# Reading a nanobody interface on a DUF2693 protein

The target, a DUF2693 domain-containing protein: MATNFKNQMRELMKQAWMLVKVYGFSMADAMKQAWQVLKLKAALKKGVVKFFYQKLNGEIRCTWGTLKEDLIPETKGTERKKNDSLITYYDNEKAAFRSFKIANLIKVG

The starting nanobody: QVQLQESGGGLVQPGGSLRLSCAASGSLASVDPAGWYRQPPGKQREWVATISKRGSTAYADSVKGRFAISRDNAKNTVYLQMNDLKPEDTAVYYCNATQGRRPSWGQGTQVTVSS

The predicted pose of the binder on its target:
């Protein structure tokens, strides 16, 4: 638990700085966004989560998704390196994996 | 290649129950996950429930506590028990099963909840 908290704080700060540097967020907005991203990532590992994000075409997507290992298709092969600017999830509505930019996350729940 | 056929739909009064069945033409042992979806009149198909190979389940909020998904690999069948049915549950219900990351879909069964 203490180790997980330190790791969560490191990830929070890393993502907040990336949002400031790459996407031009204010630090206050970057911290809010990074916190929502952290919440979503944790929730996805625990089960199926409802969330909203803006697609590249400008449309808002509300969907149900998960990364809980026993609720998604088994993946084979080498785990690829994370892209810190994206979330990849199993979209229960599409029955397929999808990705979106963390900067475009709108709401969890 | 798994082929799926839903059955058990029909007309039911609000508060009633139905049990949907999804019969697979092949073994469900390698299916992970399987699920139920529904398409209400004039709306897009929406997710209802998922069951993993190991039996873990998840439900959309609108059906949580009223619907129960199960699977019987010996009978190659996935079930959806639907209780306390409401008019908004009216839809064509589809079964889905994934093998090797390839989903297969059934043709659907109509559920109508009439007040």
């Amino acid at each position: 638990m203490a180790t997980n908290f330190k790791n969560q704080m490191r990830e929070l700060m890393k993502q907040a700085w990336m949002l400031v540097k790459v996407y031009g967020f204010s630090m206050a907005d970057a911290m809010k966004q990074a916190w929502q991203v952290l919440k979503l990532k944790a929730a996805l590992k625990k089960g199926v989560v409802k969330f909203f994000y803006q697609k590249l075409n400008g449309e808002i997507r509300c969907t149900w998704g998960t990364l809980k290992e026993d609720l998604i298709p088994e993946t084979k092969g080498t785990e690829r390196k994370k892209n810190d600017s994206l979330i990849t999830y199993y979209d229960n509505e599409k029955a397929a994996f999808r990705s979106f930019k963390i900067a475009n996350l709108i709401k969890v729940g | 290649q798994v082929q799926l056929q839903e059955s058990g739909g029909g007309l039911v009064q609000p508060g009633g129950s139905l049990r949907l069945s999804c019969a697979a033409s092949g073994s469900l042992a390698s299916v992970d996950p399987a699920g139920w979806y529904r398409q209400p009149p004039g709306k897009q198909r929406e997710w209802v429930a998922t069951i993993s190979k190991r039996g873990s389940t998840a439900y959309a909020d609108s059906v949580k506590g009223r619907f129960a998904i199960s699977r019987d690999n010996a009978k190659n069948t996935v079930y959806l028990q639907m209780n306390d049915l409401k008019p908004e549950d009216t839809a064509v219900y589809y079964c889905n099963a994934t093998q090797g990351r390839r989903p297969s879909w059934g043709q659907g069964t109509q559920v109508t909840v009439s007040s």

Numbering is sequential along each chain, with no antibody scheme. The target's site includes a helical patch (Glu69, Asp70, Leu71), strand residues (Trp64, Tyr90, Ala95, Ala96) and loops (Val48, Ile72 to Glu74, Asn92 to Lys94). The binder meets it with all three CDRs and with framework residues such as Tyr37 and Trp47.

Every structure and binding effect here is computed, not measured. Each mutant is built on the running best, initially the starting nanobody, and compared with it.

## 1. P33M and S56H

Q: The binder's Pro33, in CDR1, rests on target Pro73, and its Ser56, in CDR2, hydrogen-bonds to target Asp70. What do larger side chains do here?

A: The pair is predicted to be neutral and is not kept. Met33 reaches target Leu71 and Ile72 as well as Pro73, and His56 retains the hydrogen bond. However, binder Ala58 leaves target Val48, and binder Asp32 sits near the like-charged target Glu74, so gains and losses may cancel.

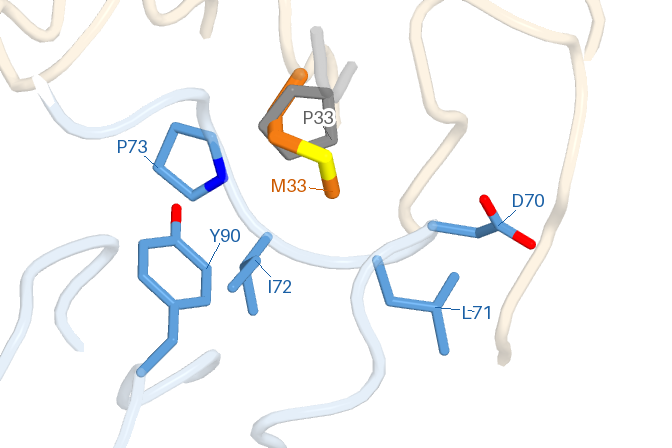
P33M beside target Leu71, Ile72 and Pro73, with the old side chain gray, the new one orange and target residues blue. Here and below, any dashes link polar atoms that lie close in one sampled model; the description keeps to bonds found in a majority of the models.

## 2. S52K

Q: In CDR2, Ser52 hydrogen-bonds to the backbone of target Asp70 and touches Leu71. How does lysine fare near this acidic patch?

A: The calculation strongly disfavors it and finds no reliable binding arrangement. Serine probably fits a close approach to the backbone that a long side chain cannot, whatever its charge.

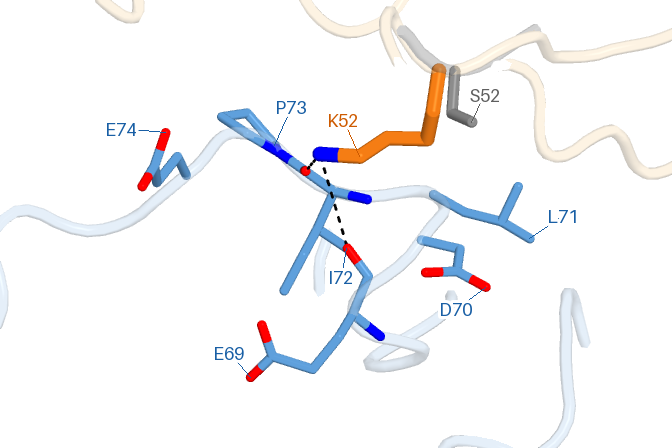
S52K with target residues Glu69 to Glu74.

## 3. D32A, A58E and G100R

Q: The binder's Asp32 grazes target Asp70, Ile72 and Pro73, its Ala58 lies against target Val48, and its Gly100 has no steady partner. What happens when charges change in all three CDRs?

A: This mutant is expected to be a weaker binder, and its placement is uncertain. Glutamate may suit the nonpolar Val48 poorly, though any of the three substitutions could be responsible.

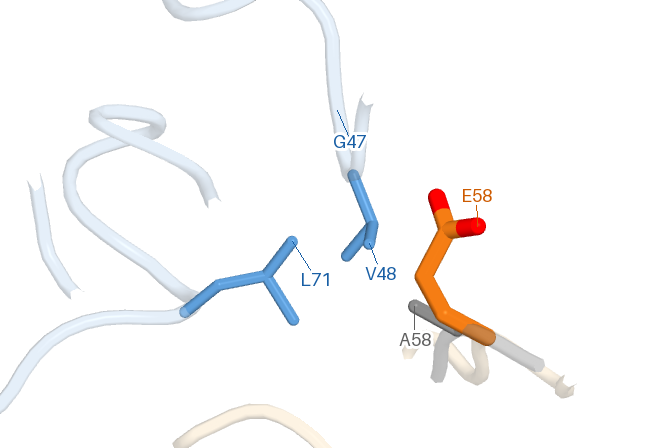
A58E with target Gly47, Val48 and Leu71.

## 4. P33Q, S52D and S56T

Q: Binder Pro33 contacts target Pro73, while both CDR2 serines bond to target Asp70. Can other polar residues take these roles?

A: The set is predicted to be strongly deleterious, with no dependable model of the complex. Asp52 would put a negative charge beside target Asp70, a plausible cost that is not tested alone.

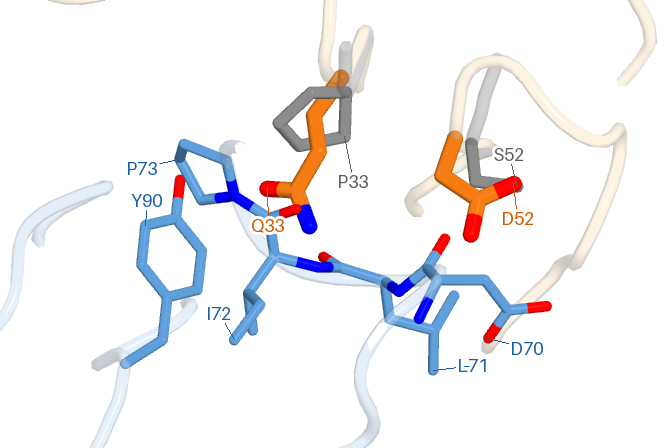
P33Q and S52D laid onto the earlier pose, near target Asp70, Leu71, Pro73 and Tyr90.

## 5. P33F and R101N

Q: The binder's Pro33 sits on target Pro73, and its Arg101, in CDR3, leans on target Phe97. What follows from enlarging one and shortening the other?

A: The calculation disfavors the pair and cannot place the binder with confidence. Asparagine may lose the contact with Phe97, but the two effects cannot be separated.

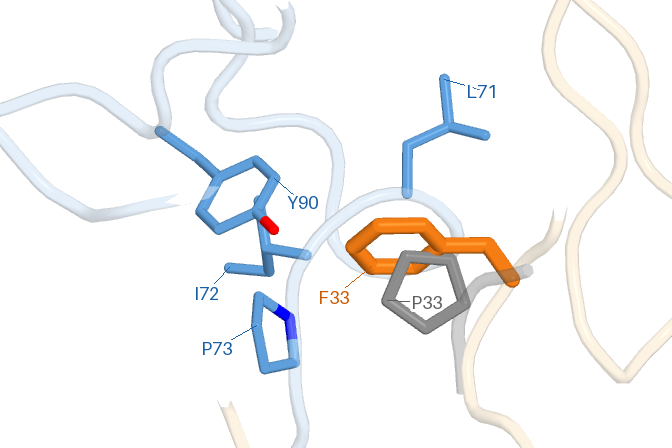
P33F with target Leu71, Ile72, Pro73 and Tyr90.

## 6. A34V and A58D

Q: Binder Ala34 has no lasting target contact, whereas Ala58 touches target Val48. How do valine and aspartate compare?

A: A much weaker binder is expected, and no clear pose emerges. As in mutant 3, an acid faces a nonpolar patch, although Val34 could also disturb CDR1.

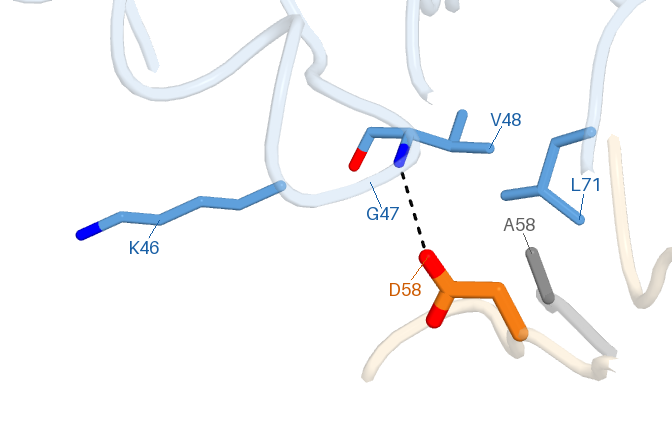
A58D with target Lys46, Gly47, Val48 and Leu71.

## 7. S56I

Q: The binder's Ser56 hydrogen-bonds to target Asp70, with Leu71 nearby. What does a hydrophobic side chain do here?

A: Isoleucine is predicted to be deleterious, leaving the docking unresolved. It cannot replace the hydroxyl's bond, which probably matters in this design, and its branched shape may fit poorly.

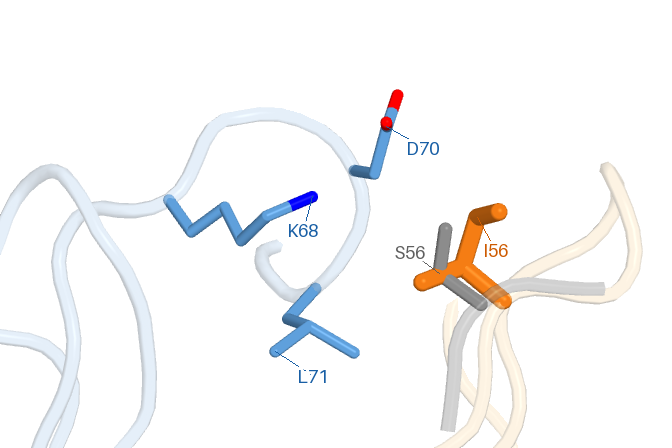
S56I with target Lys68, Asp70 and Leu71.

## 8. S56Y and N96I

Q: Binder Ser56 bonds to target Asp70, and Asn96, in CDR3, brushes target Ala95. What about a hydroxyl on a ring at 56, together with isoleucine at 96?

A: This mutant is heavily disfavored by the calculation, and its contacts cannot be read reliably. Tyrosine holds its hydroxyl much farther out than serine and may miss Asp70, but Ile96 could share the cost.

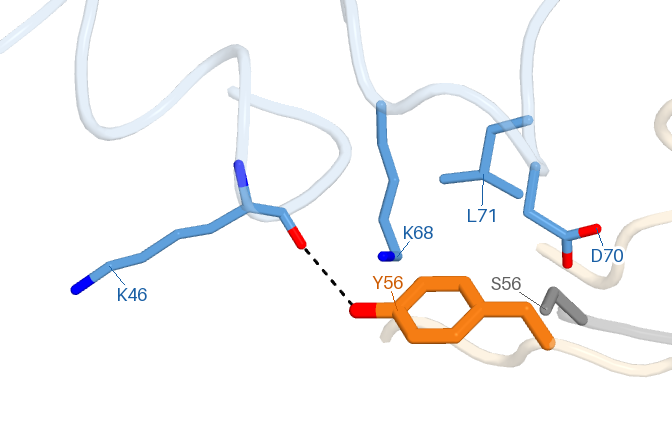
S56Y with target Lys46, Lys68, Asp70 and Leu71.

## 9. A58L, T98V and R101Y

Q: The binder's Ala58, Thr98 and Arg101 meet target Val48, Pro73 and Phe97, respectively. How do more hydrophobic residues suit these nonpolar partners?

A: Together they are predicted to be highly deleterious, and the model settles on no convincing pose. Matching hydrophobicity may not be enough when shape also changes, though the culprit is unknown.

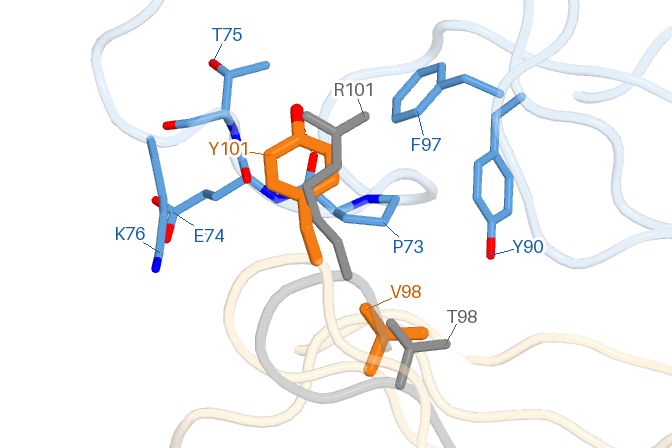
R101Y and T98V with target Pro73, Glu74, Tyr90 and Phe97.

## 10. S56W and R101V

Q: Binder Ser56 bonds to target Asp70, and binder Arg101 lies against target Phe97. What if the first grows and the second shrinks?

A: Binding is expected to be far weaker, with no trustworthy complex. Tryptophan may crowd the helical patch, while valine may fall short of Phe97.

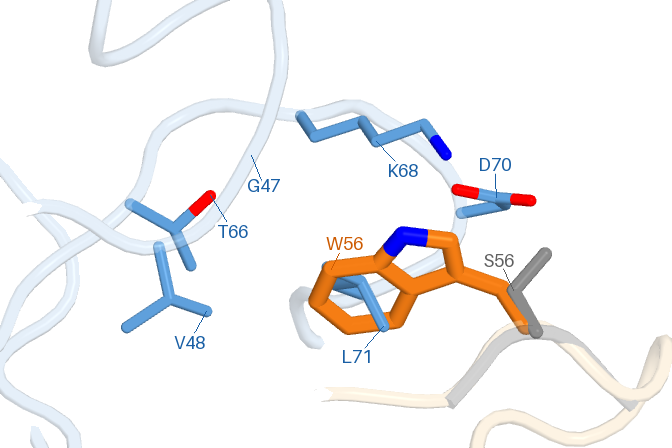
S56W laid onto the earlier pose, near target Val48, Lys68, Asp70 and Leu71.

## 11. P33F and R54K

Q: Binder Pro33 touches target Pro73, while Arg54, in CDR2, has no steady contact. How does Phe33 fare when paired with Lys54?

A: The pair is predicted to be beneficial and becomes the running best. Phe33 spreads across target Leu71, Ile72, Pro73 and Tyr90, and Lys54 just reaches target Asp70. Binder Ser52 trades its bond to the Asp70 backbone for one to the side chain, and Ser56 bonds to target Lys68. Broader nonpolar packing is a likely gain, but mutant 5 also has Phe33, so the accompanying substitution matters.

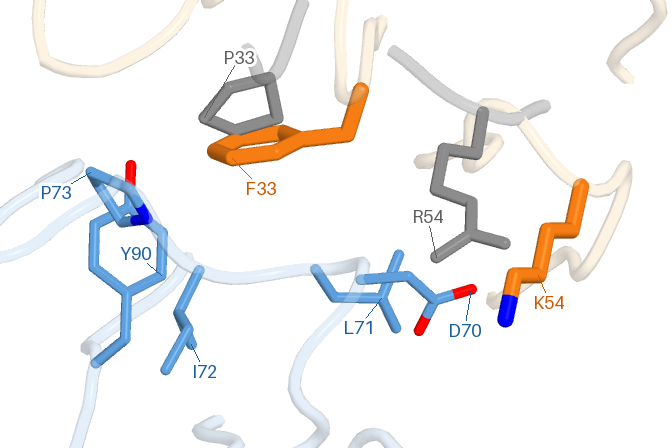
P33F and R54K with target Asp70, Leu71, Ile72, Pro73 and Tyr90.

## 12. S52R, S56R and Y59D

Q: In CDR2, Ser52 now meets target Asp70 and Leu71, Ser56 bonds to target Lys68, and Tyr59 skims target Trp64. What do three charged residues do?

A: The calculation strongly disfavors them and gives no secure placement. Arg52 may be too long, like lysine before it, and Arg56 could repel target Lys68.

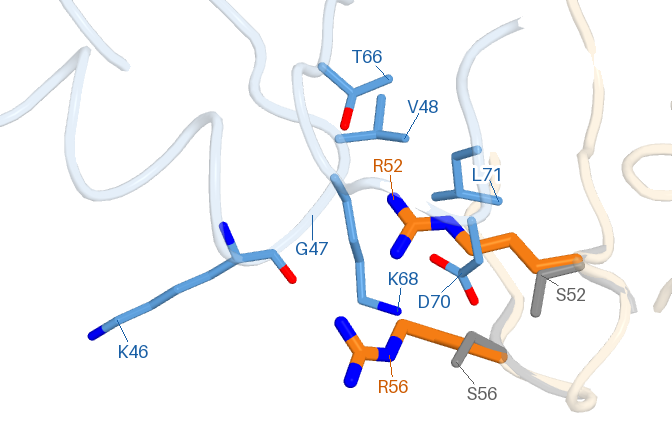
S52R and S56R laid onto the earlier pose, near target Lys68, Asp70 and Leu71.

## 13. F33Y, S56L and G100Q

Q: Binder Phe33 covers target Leu71 to Pro73 and Tyr90, Ser56 bonds to target Lys68, and Gly100 makes a backbone-to-backbone hydrogen bond with target Glu74. What does enlarging all three do?

A: This is expected to be a much weaker binder, of uncertain orientation. Tyrosine may bury a hydroxyl, leucine cannot bond to Lys68, and glutamine may constrain CDR3; none is isolated here.

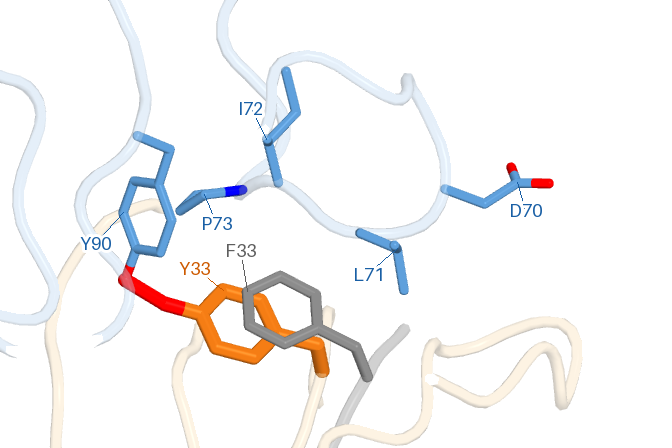
F33Y with target Asp70, Leu71, Ile72, Pro73 and Tyr90.

## 14. S56G

Q: Binder Ser56 still hydrogen-bonds to target Lys68. What if its side chain is simply removed?

A: The substitution is predicted to be severely deleterious, and no well-defined pose remains. Glycine adds no bulk, so the lost bond or a looser CDR2 probably explains the cost in this design.

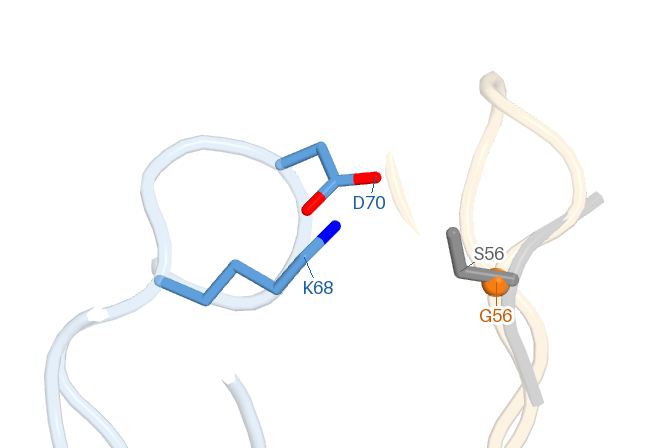
S56G laid onto the earlier pose, near target Lys68 and Asp70.

## 15. D32E

Q: In CDR1, Asp32 makes only glancing contact with target Asp70. What difference does one more methylene make?

A: Glutamate is favored by the calculation, making this the running best. Glu32 merely grazes target Glu74, which does not explain the gain, but the whole pose shifts. Binder Arg45 forms a salt bridge with target Glu93, and binder Tyr37 moves its hydrogen bond from the backbone of target Asn92 to that of Glu93, while binder Trp47 leaves both. The benefit may come from this reseated framework.

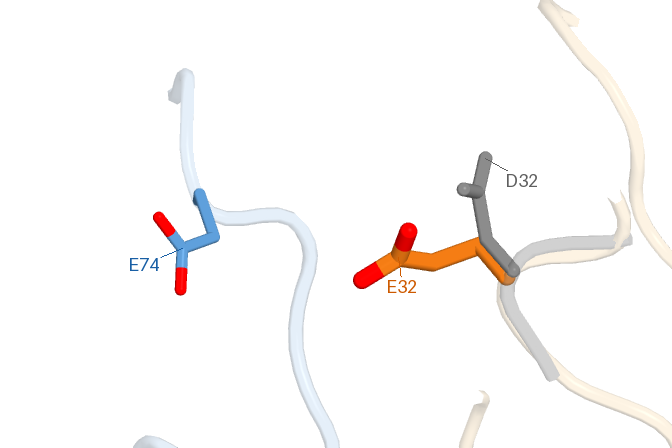
D32E near target Glu74, with the old binder laid onto the new pose.

## 16. S56G, T98G and R101N

Q: In the shifted pose, binder Ser56 bonds to target Asp70, Thr98 brushes target Asn92 and Ala95, and Arg101 also brushes Ala95. What comes of trimming all three?

A: A stronger binder is expected, and it becomes the running best. The new residues touch the target only lightly. Binder Phe33 leaves target Leu71, Ile72 and Pro73 for Ala95, while binder Thr50 and Ser52 regain hydrogen bonds to target Asn92 and the Asp70 backbone, respectively. Smaller side chains may let the binder settle differently. No single substitution can take the credit, and S56G and R101N both appear in earlier disfavored mutants, so context seems to matter.

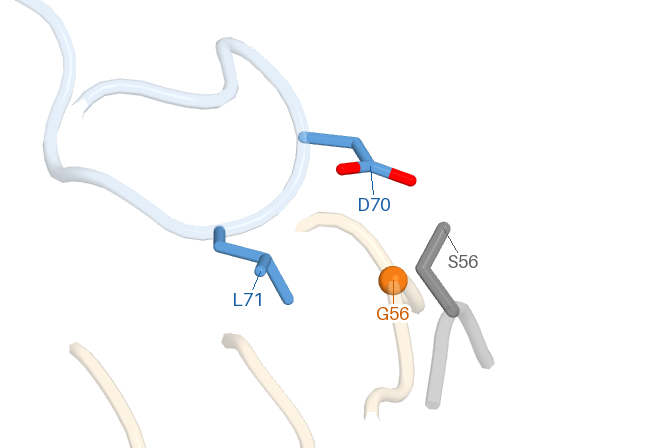
S56G with target Asp70 and Leu71.

## 17. A58G and R102K

Q: Binder Ala58 now rests on target Leu71, and Arg102, in CDR3, skirts target Ala95. How do two modest trims fare?

A: They are predicted to be neutral, so the running best stands. Gly58 keeps faint contact with Leu71, and Lys102 with Ala95. Neither the methyl at 58 nor the exact base at 102 seems critical.

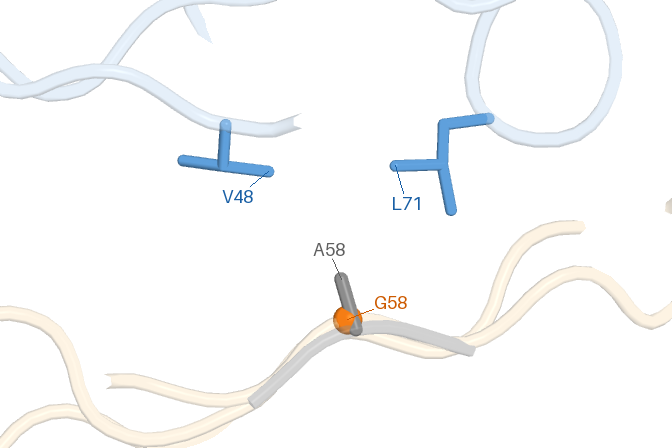
A58G with target Val48 and Leu71.

## 18. N101L and R102W

Q: Binder Asn101 lightly touches target Lys94, Ala95 and Ala96, and Arg102 grazes Ala95. What do hydrophobic residues bring to this part of CDR3?

A: The calculation disfavors them by a wide margin. Leu101 gains packing against Ala96, but Trp102 finds no steady partner. Binder Thr50 loses its bond to target Asn92, and binder Pro103 and Trp105 come away from target Glu93. One local contact apparently costs several elsewhere.

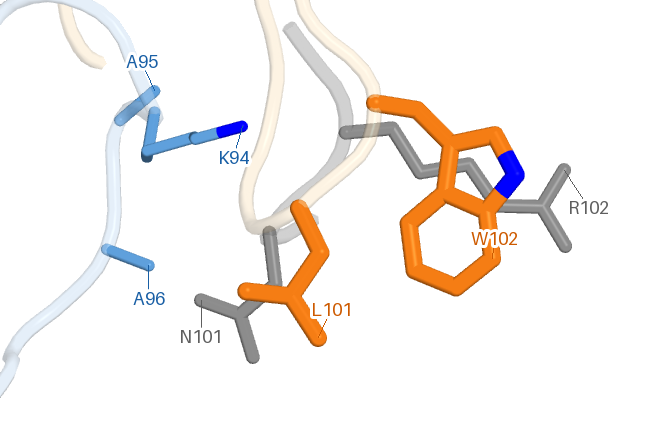
N101L and R102W with target Lys94, Ala95 and Ala96.

## What this target asks of a binder

The best design overall is mutant 16, carrying D32E, P33F, R54K, S56G, T98G and R101N. It is predicted to bind far better than the start, with a confidently modelled interface.

Its sequence: QVQLQESGGGLVQPGGSLRLSCAASGSLASVEFAGWYRQPPGKQREWVATISKKGGTAYADSVKGRFAISRDNAKNTVYLQMNDLKPEDTAVYYCNAGQGNRPSWGQGTQVTVSS

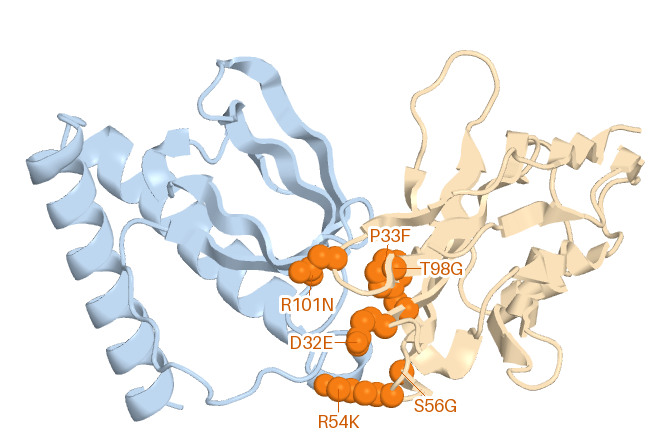
The final complex, with the target pale blue, the binder pale orange and side chains that differ from the start as orange spheres.

The predictions favor a binder that holds two stretches of the target. Along target Glu69 to Glu74, a small hydroxyl residue, Ser52, bonds to the Asp70 backbone. A basic residue, Lys54, forms a salt bridge with Glu74 and bonds to the backbones of Glu69 and Ile72. Binder Glu32 rests on Pro73, and the small Ala58 on Leu71.

Along target Tyr90 to Ala95, the binder's aromatic Phe33 lies against Tyr90, Asn92 and Ala95, while its polar Thr50 and Asn96 hydrogen-bond to Asn92. Target Glu93 pairs with binder Arg45 and is flanked by binder Tyr37, Pro103 and Trp105. Nearby, binder Trp47 covers target Val48 and Trp64. Apart from Asn96, these framework and supporting positions go unvaried, so their roles rest on modelled contacts.

The calculations argue against long or charged residues at binder position 52 and bulky hydrophobic ones at 56. Acids at 58 and hydrophobic residues at 101 and 102 also look unpromising, though they appear only in combinations. Glycine at 56 is favored only alongside Gly98 and Asn101 in the shifted pose, so judge each substitution in the design that will carry it.